# Supplementary Note: Sequence Changes in a Two-Helix Interface on a Bacterial ABM Domain

## The target and its site

The target was a bacterial ABM domain-containing protein, and the sequence used may be a single domain of it. ABM domains take their name from antibiotic biosynthesis monooxygenases.

Target sequence: MVVKVMIKRKIKEGKAREVFALLNKFRSDAMNQRGYISGETLINHDDPMEILVVSMWQGMENWLKWKENPERLANETLLEKWLEGPTTYVSYVYSTYYAQFAKKK

The binder was an 86-residue minibinder. It was altered over successive rounds, each starting from the best design so far, called here the parent sequence.

Starting binder sequence: NKLFRRAVKRLFEDFAFQLEILLEIIAETKPSKKERKKYKKELIEDVKEFMKAARKFAKNNGIDDFDVDDEEEYFIELVEEFFEDN

A model of the two together, with the target as the first chain:
Amino acid sequence: MVVKVMIKRKIKEGKAREVFALLNKFRSDAMNQRGYISGETLINHDDPMEILVVSMWQGMENWLKWKENPERLANETLLEKWLEGPTTYVSYVYSTYYAQFAKKK
Amino acid sequence: NKLFRRAVKRLFEDFAFQLEILLEIIAETKPSKKERKKYKKELIEDVKEFMKAARKFAKNNGIDDFDVDDEEEYFIELVEEFFEDN
Repeated sequence: MVVKVMIKRKIKEGKAREVFALLNKFRSDAMNQRGYISGETLINHDDPMEILVVSMWQGMENWLKWKENPERLANETLLEKWLEGPTTYVSYVYSTYYAQFAKKK
Repeated sequence: NKLFRRAVKRLFEDFAFQLEILLEIIAETKPSKKERKKYKKELIEDVKEFMKAARKFAKNNGIDDFDVDDEEEYFIELVEEFFEDN
């Protein structure tokens, strides 16, 4: 079941260069992971310090394996010092899966 | 695979946007001569790392309908021209 993951970060004033450079590395590393499909980076229209990464994975297991990868976690710790507050993660599935997904209760 | 072909095209488009954003941020910070040289080198390395990952991703997913060398040259020229003009 394909999953879209929304990764939201708020950048500290004056740290945008460092954050975008590290986000490029995250993308390059994610492309090497099993089950990676695509990614894009968006900027909040009303707050240019708020960045949204939308990534697409073949399954939730693939995303979770990458999310918890030790090298990725080390880079997230480095990135944390340039952020206002914690990174947030929200995962979605396509509405075509609704019948299957809603039955998992 | 049609899904992965669209994914590769989007990845190149997103990288181009992110690279342009980085270049504008660097210009706004008005870097010293030493900083300009450092940032240029780091950005060229980022392009090469991205292109290495993109080649591997395309190969692993059976995608061979684009010229990766042309894309790498384009991104490198974008960086070099920026630092020549700014």

No binding was measured: the structures and the outcomes described here both came from a structure prediction model.

The target site combined a helical face (A16 to N32), strand residues I37 to T41, and the loop residue Y36. Helix 1 of the binder ran along all of it. Its L3, F4 and A7 met target I37, L11 sat among R27, M31, Y36, S38 and G39, and D14 formed a salt bridge with R27. Further along, I21, L22, I25 and I26 covered F20 and R17. Helix 2 of the binder added E49, F50, A53 and F57, which lay near target K25, S28, M31 and Y36.

## Helix 2 at K25 and M31, helix 1 at both ends

Round 1 combined E49→P + F50→L in binder helix 2. E49 had formed a salt bridge with target K25, with the like-charged D29 close by, and F50 had rested against M31. The E49→P + F50→L change seemed to hurt, and the predicted loss was large. The model gave no trustworthy placement for either new residue. Proline fits poorly within a helix and carries no charge to pair with K25, which probably contributed, though the two changes were not separated. The parent sequence stayed as it was.

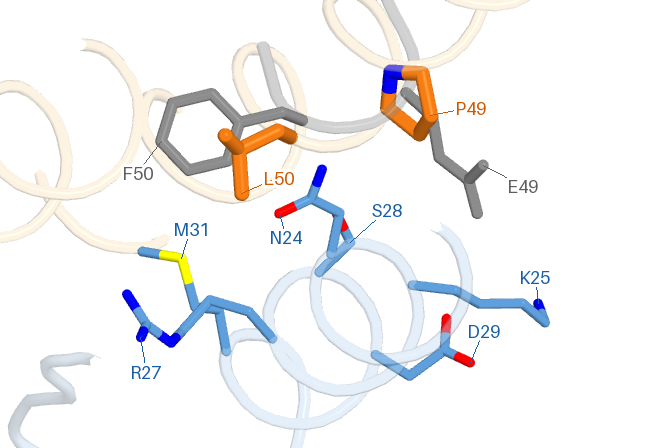
Close-up of E49→P + F50→L with target residues N24, K25, R27, S28, D29 and M31; the old side chains are gray, the new ones orange and the target blue. These views use one predicted model apiece and draw its polar contacts as dashes; the discussion ignores those that don't recur across predictions.

Round 2 combined L3→W + L22→P, at opposite ends of binder helix 1. L3 had touched target I37, and L22 had covered R17 and F20. With L3→W + L22→P, predicted binding weakened. Neither new residue kept a lasting contact with the target. Proline's poor fit in a helix may explain part of this, but the pair leaves the share of each change open. The parent sequence was kept.

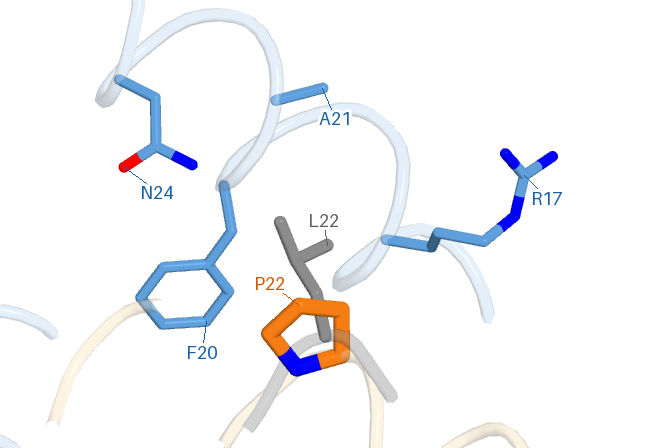
Close-up of L22→P with target residues R17, F20, A21 and N24.

Round 3 combined Q18→S + F50→S. Q18, midway along binder helix 1, had hydrogen-bonded to target T41 and lain against it, while F50 had covered M31. Against the target, the Q18→S + F50→S variant was predicted to perform far worse than the parent sequence, which was therefore retained. The new contacts could not be read with any confidence. Serine is small and polar, so it probably offered M31 much less nonpolar surface than phenylalanine had.

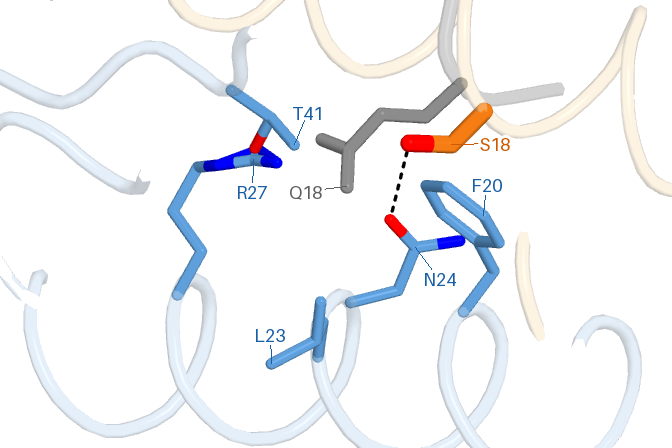
Close-up of Q18→S with target residues F20, L23, N24, R27 and T41.

## The T41 edge and the Y36 loop

Round 4 combined Q18→N + F57→W. Q18 had its hydrogen bond to target T41, and F57, in binder helix 2, had leaned on Y36. In predicted binding, the comparison of Q18→N + F57→W with the parent sequence gave the advantage to the variant, which became the new parent. N18 kept a hydrogen bond to T41. W57 covered M31 and hydrogen-bonded to the backbone of Y36 and I37. Binder F4 also gained contact with Q58, while L11 lost G39. Tryptophan's larger aromatic surface and its polar group plausibly helped, but the two changes were not tested apart.

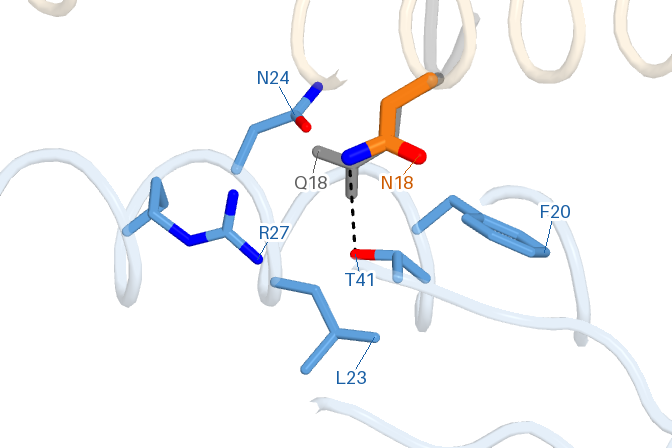
Close-up of Q18→N with target residues F20, L23, N24, R27 and T41.

## The R17 and F20 patch, with M31 across from it

Round 5 combined L22→N + A53→D. L22 now lay against target R17 and A21, and A53, in binder helix 2, sat against S28 and M31. It seemed that the L22→N + A53→D variant would bind the target far less strongly than the parent sequence, which stayed in place. The model could not settle either residue. Aspartate puts a charge beside the nonpolar M31, a likely but unisolated cause.

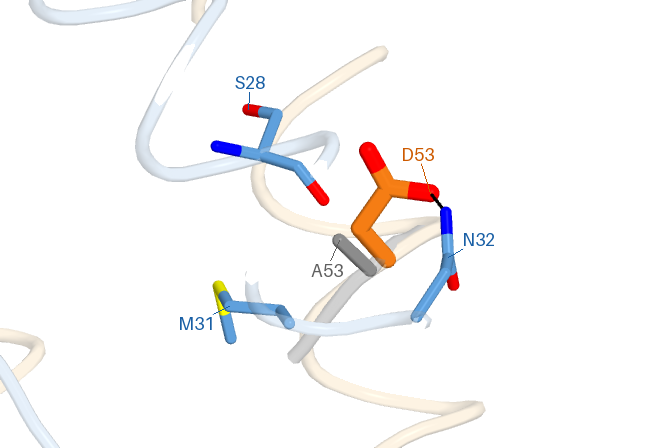
Close-up of A53→D with target residues S28, M31 and N32.

Round 6 combined I21→F + F50→A. I21 had covered target F20, and F50 had covered M31. The thing to know about I21→F + F50→A is that it was predicted to weaken the interaction with the target. The parent sequence was kept. F21 still met F20 and also reached I43, but A50 made only slight contact with S28, and I25 lost F20. The small alanine left M31 without its aromatic partner, which may be why the gain at F21 did not pay off.

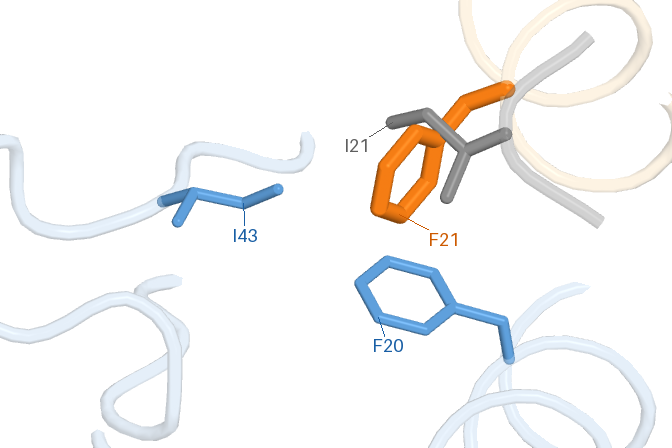
Close-up of I21→F with target residues F20 and I43.

## The S28 to N32 stretch

Round 7 combined F4→Y + A53→S. F4 had touched target I37 and Q58, and A53 had sat against S28 and M31. The F4→Y + A53→S change seemed to do nearly nothing to predicted binding, and the parent sequence remained. Y4 kept I37 and hydrogen-bonded to Q58. S53 kept both neighbors and added hydrogen bonds to the S28 backbone and to N32. These extra polar contacts brought no visible gain, and the contacts do not say why.

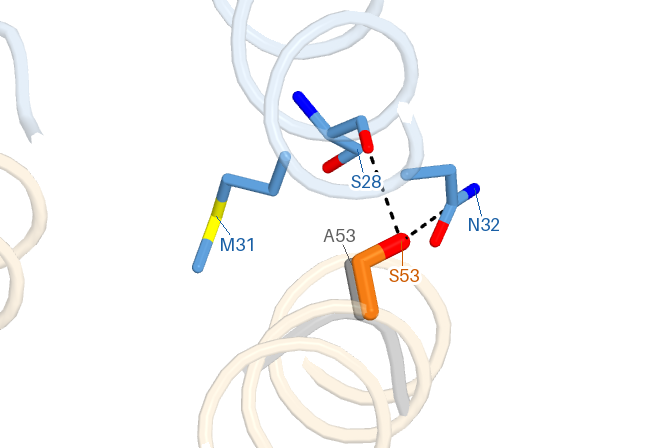
Close-up of A53→S with target residues S28, M31 and N32.

Round 8 combined N18→W + A54→V. N18 had hydrogen-bonded to target T41, and A54, in binder helix 2, had made only slight contact with M31. With N18→W + A54→V, predicted binding weakened greatly, so the parent sequence was retained. No reliable contacts emerged for either residue. Tryptophan is far bulkier than asparagine and may not have fitted at position 18.

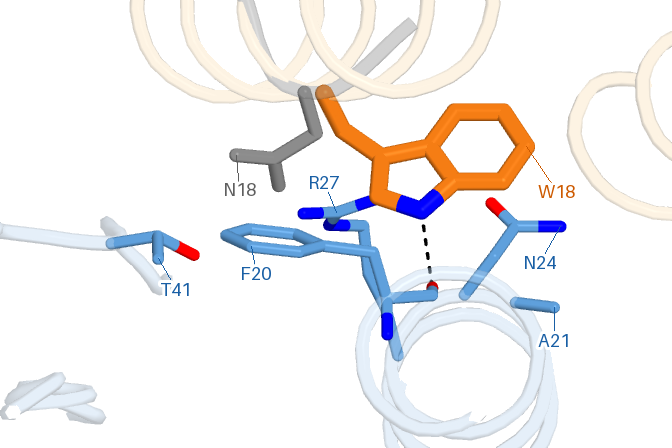
Close-up of N18→W with target residues F20, A21, N24, R27 and T41.

Round 9 combined R10→M + A53→P. R10, on binder helix 1, had lightly touched target S38, G39 and E40, and A53 had rested on S28 and M31. Against the target, the R10→M + A53→P variant was predicted to perform far worse than the parent sequence, which was kept. The placement of both residues was too uncertain to interpret. Proline in mid-helix is a likely contributor, and methionine also removed a positive charge near E40.

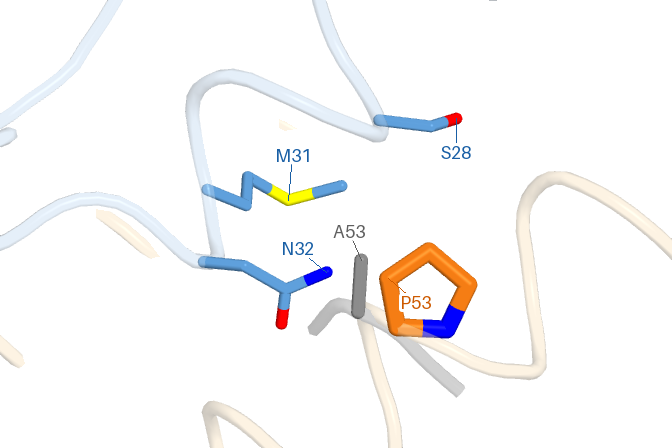
Close-up of A53→P with target residues S28, M31 and N32.

Round 10 made A53→N alone. A53 had been in contact with target S28 and M31. In predicted binding, A53→N against the parent sequence gave the advantage to the parent, which stayed. N53 hydrogen-bonded to S28, its backbone and N32, and still touched M31. The larger polar side chain probably cost more than its new hydrogen bonds returned.

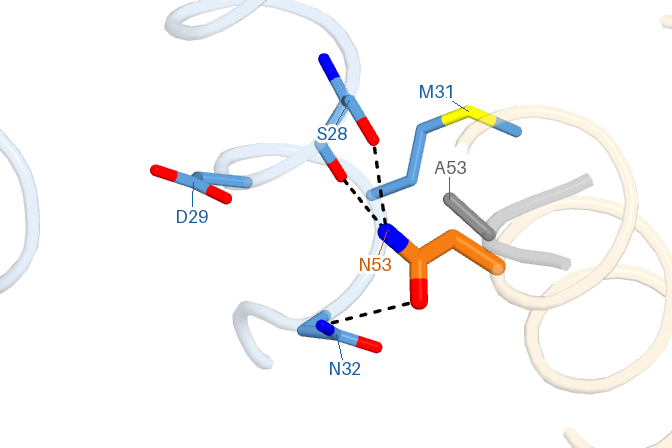
Close-up of A53→N with target residues S28, D29, M31 and N32.

## The R17 end of helix 1

Round 11 made L22→Q alone. L22 had lain against target R17 and A21. It seemed that the L22→Q variant would bind the target more strongly than the parent sequence, and it became the new parent. Q22 hydrogen-bonded to R17 and touched R17, F20 and A21. Nearby, F15 gained N24, while N18 exchanged its T41 hydrogen bond for one to the F20 backbone. Glutamine is long and polar, which plausibly suits a site shared by an arginine and nonpolar neighbors.

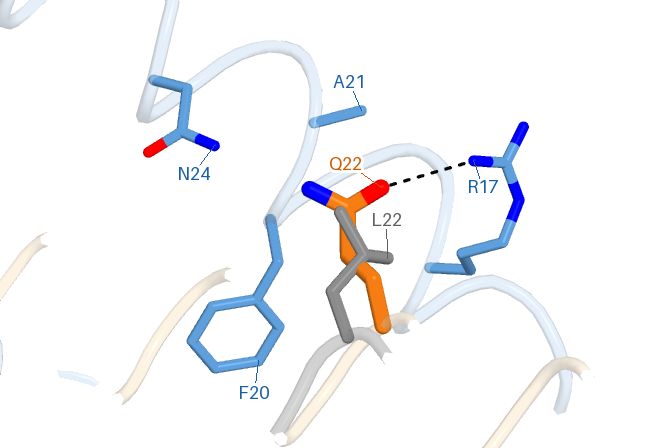
Close-up of L22→Q with target residues R17, F20, A21 and N24.

## Helix 2 over S28, M31 and Y36

Round 12 repeated A53→N, now beside Q22. A53 still touched target S28 and M31. The thing to know about A53→N in this setting is that it was again predicted to weaken the interaction. The parent sequence was unchanged. N53 bonded to S28 and N32 but no longer touched M31, and E49 lost its salt bridge with K25. Losing nonpolar contact and a charge pair may explain the drop.

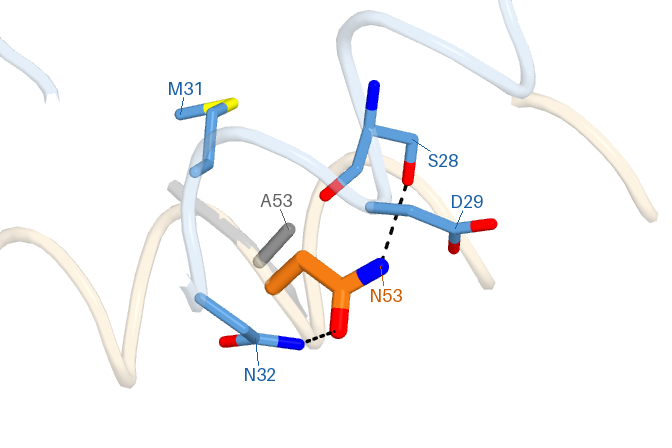
Close-up of A53→N in the Q22 background with target residues S28, D29, M31 and N32.

Round 13 combined A54→L + W57→H. A54 had only grazed target M31, while W57 had covered M31 and hydrogen-bonded to the I37 backbone. The A54→L + W57→H change seemed to help predicted binding, and it was carried forward. L54 now lay against M31. H57 touched M31, Y36 and I37 and kept the hydrogen bond to the I37 backbone. Leucine's added nonpolar surface beside M31 is a reasonable explanation, though the histidine may have contributed too.

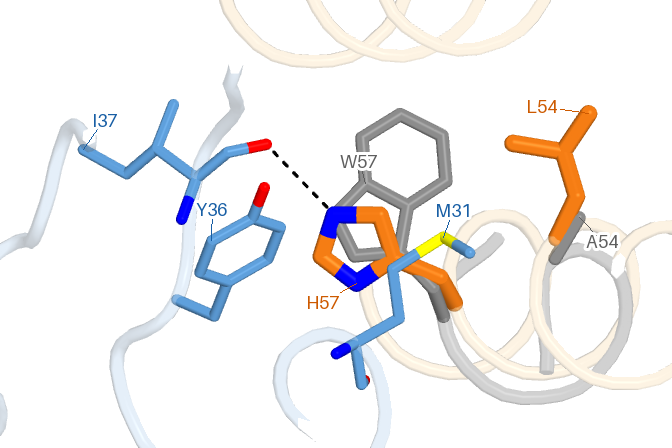
Close-up of A54→L + W57→H with target residues M31, Y36 and I37.

## L11 and its neighbors across the interface

Round 14 combined L11→A + A53→L. L11 had touched target R27, M31, Y36, S38 and G39, and A53 had touched S28 and M31. With L11→A + A53→L, predicted binding weakened greatly, and the parent sequence was kept. A11 made only slight contact with M31, L53 met S28 but not M31, and L3, F4 and A7 all lost I37. Alanine is probably too small to fill the space L11 had occupied, though L53 may share the blame.

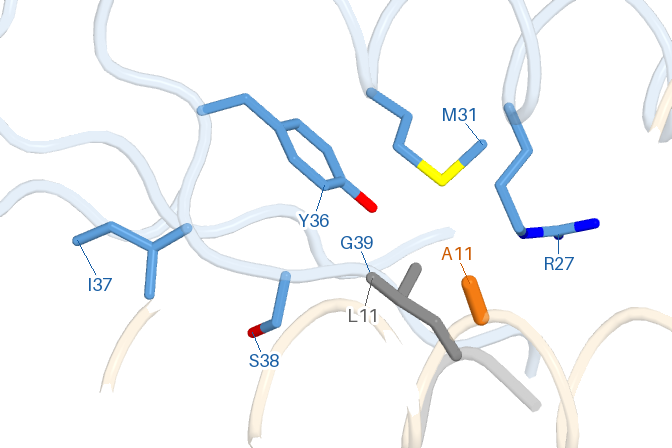
Close-up of L11→A with target residues R27, M31, Y36, I37, S38 and G39.

Round 15 combined F50→Y + A53→N. F50 had covered target M31, and A53 had covered S28 and M31. Against the target, the F50→Y + A53→N variant was predicted to perform about on par with the parent sequence, which stayed. Y50 touched R27, S28 and M31, while N53 bonded to S28 and its backbone and kept M31. Tyrosine preserves the aromatic ring, and may have offset the cost seen earlier with N53.

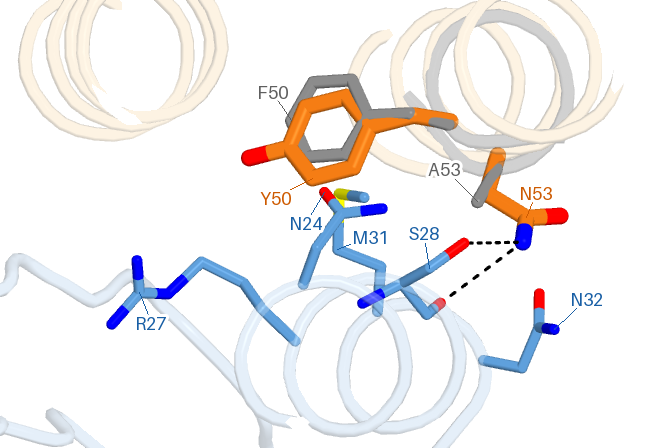
Close-up of F50→Y + A53→N with target residues N24, R27, S28, M31 and N32.

Round 16 combined L11→A + F50→I. L11 had its broad contact across R27, M31, Y36, S38 and G39, and F50 had met M31. In predicted binding, L11→A + F50→I against the parent sequence gave the advantage to the parent, which was retained. A11 kept no lasting contact, whereas I50 touched R27, S28 and M31. The lost nonpolar surface at position 11 is the likelier cause, but the pair does not prove it.

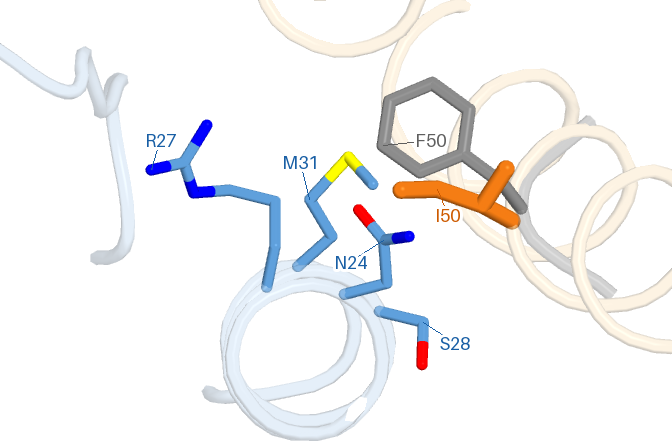
Close-up of F50→I with target residues N24, R27, S28 and M31.

## The best design and what this target wants

The best design was the one from round 13, carrying Q18→N, L22→Q, A54→L and F57→H relative to the start. It was predicted to bind far better than the starting design.

Final binder sequence: NKLFRRAVKRLFEDFAFNLEIQLEIIAETKPSKKERKKYKKELIEDVKEFMKALRKHAKNNGIDDFDVDDEEEYFIELVEEFFEDN

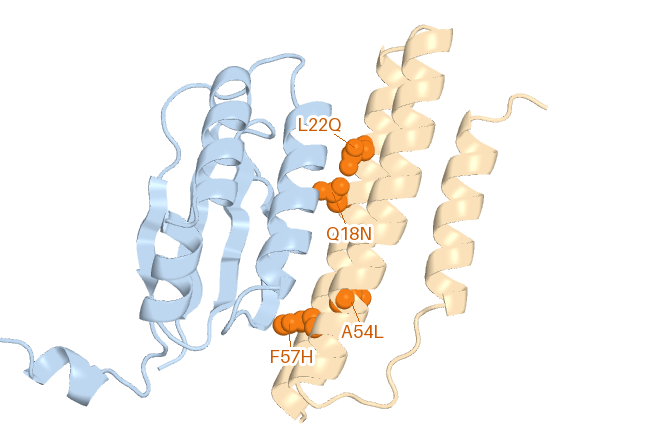
The whole final complex, with the target pale blue, the binder pale orange and the side chains that differ from the start shown as orange spheres.

The predictions favor a nonpolar helix 1 face, with L3, F4 and A7 against target I37 and a full-sized L11 among M31, Y36 and their neighbors. Both rounds that shortened L11 to alanine lost ground, each alongside another change. D14, never altered, paired with R27 throughout the designs carried forward.

At position 22, the predictions favor a long polar side chain that can reach R17: glutamine alone improved on leucine, while proline and asparagine appeared only in losing pairs. At position 18, asparagine belonged to a winning pair, while serine and tryptophan belonged to losing ones.

On helix 2, M31 wants nonpolar cover. An aromatic residue at position 50 looks safest, since only tyrosine held level there, and leucine at 54 and histidine at 57 improved the design together. Position 53 is best kept small: alanine was never beaten, serine came out level in a pair, and asparagine alone lost twice. The changes to avoid are proline within either helix, a charge at position 53 and extra hydrogen bonds bought at the expense of contact with M31.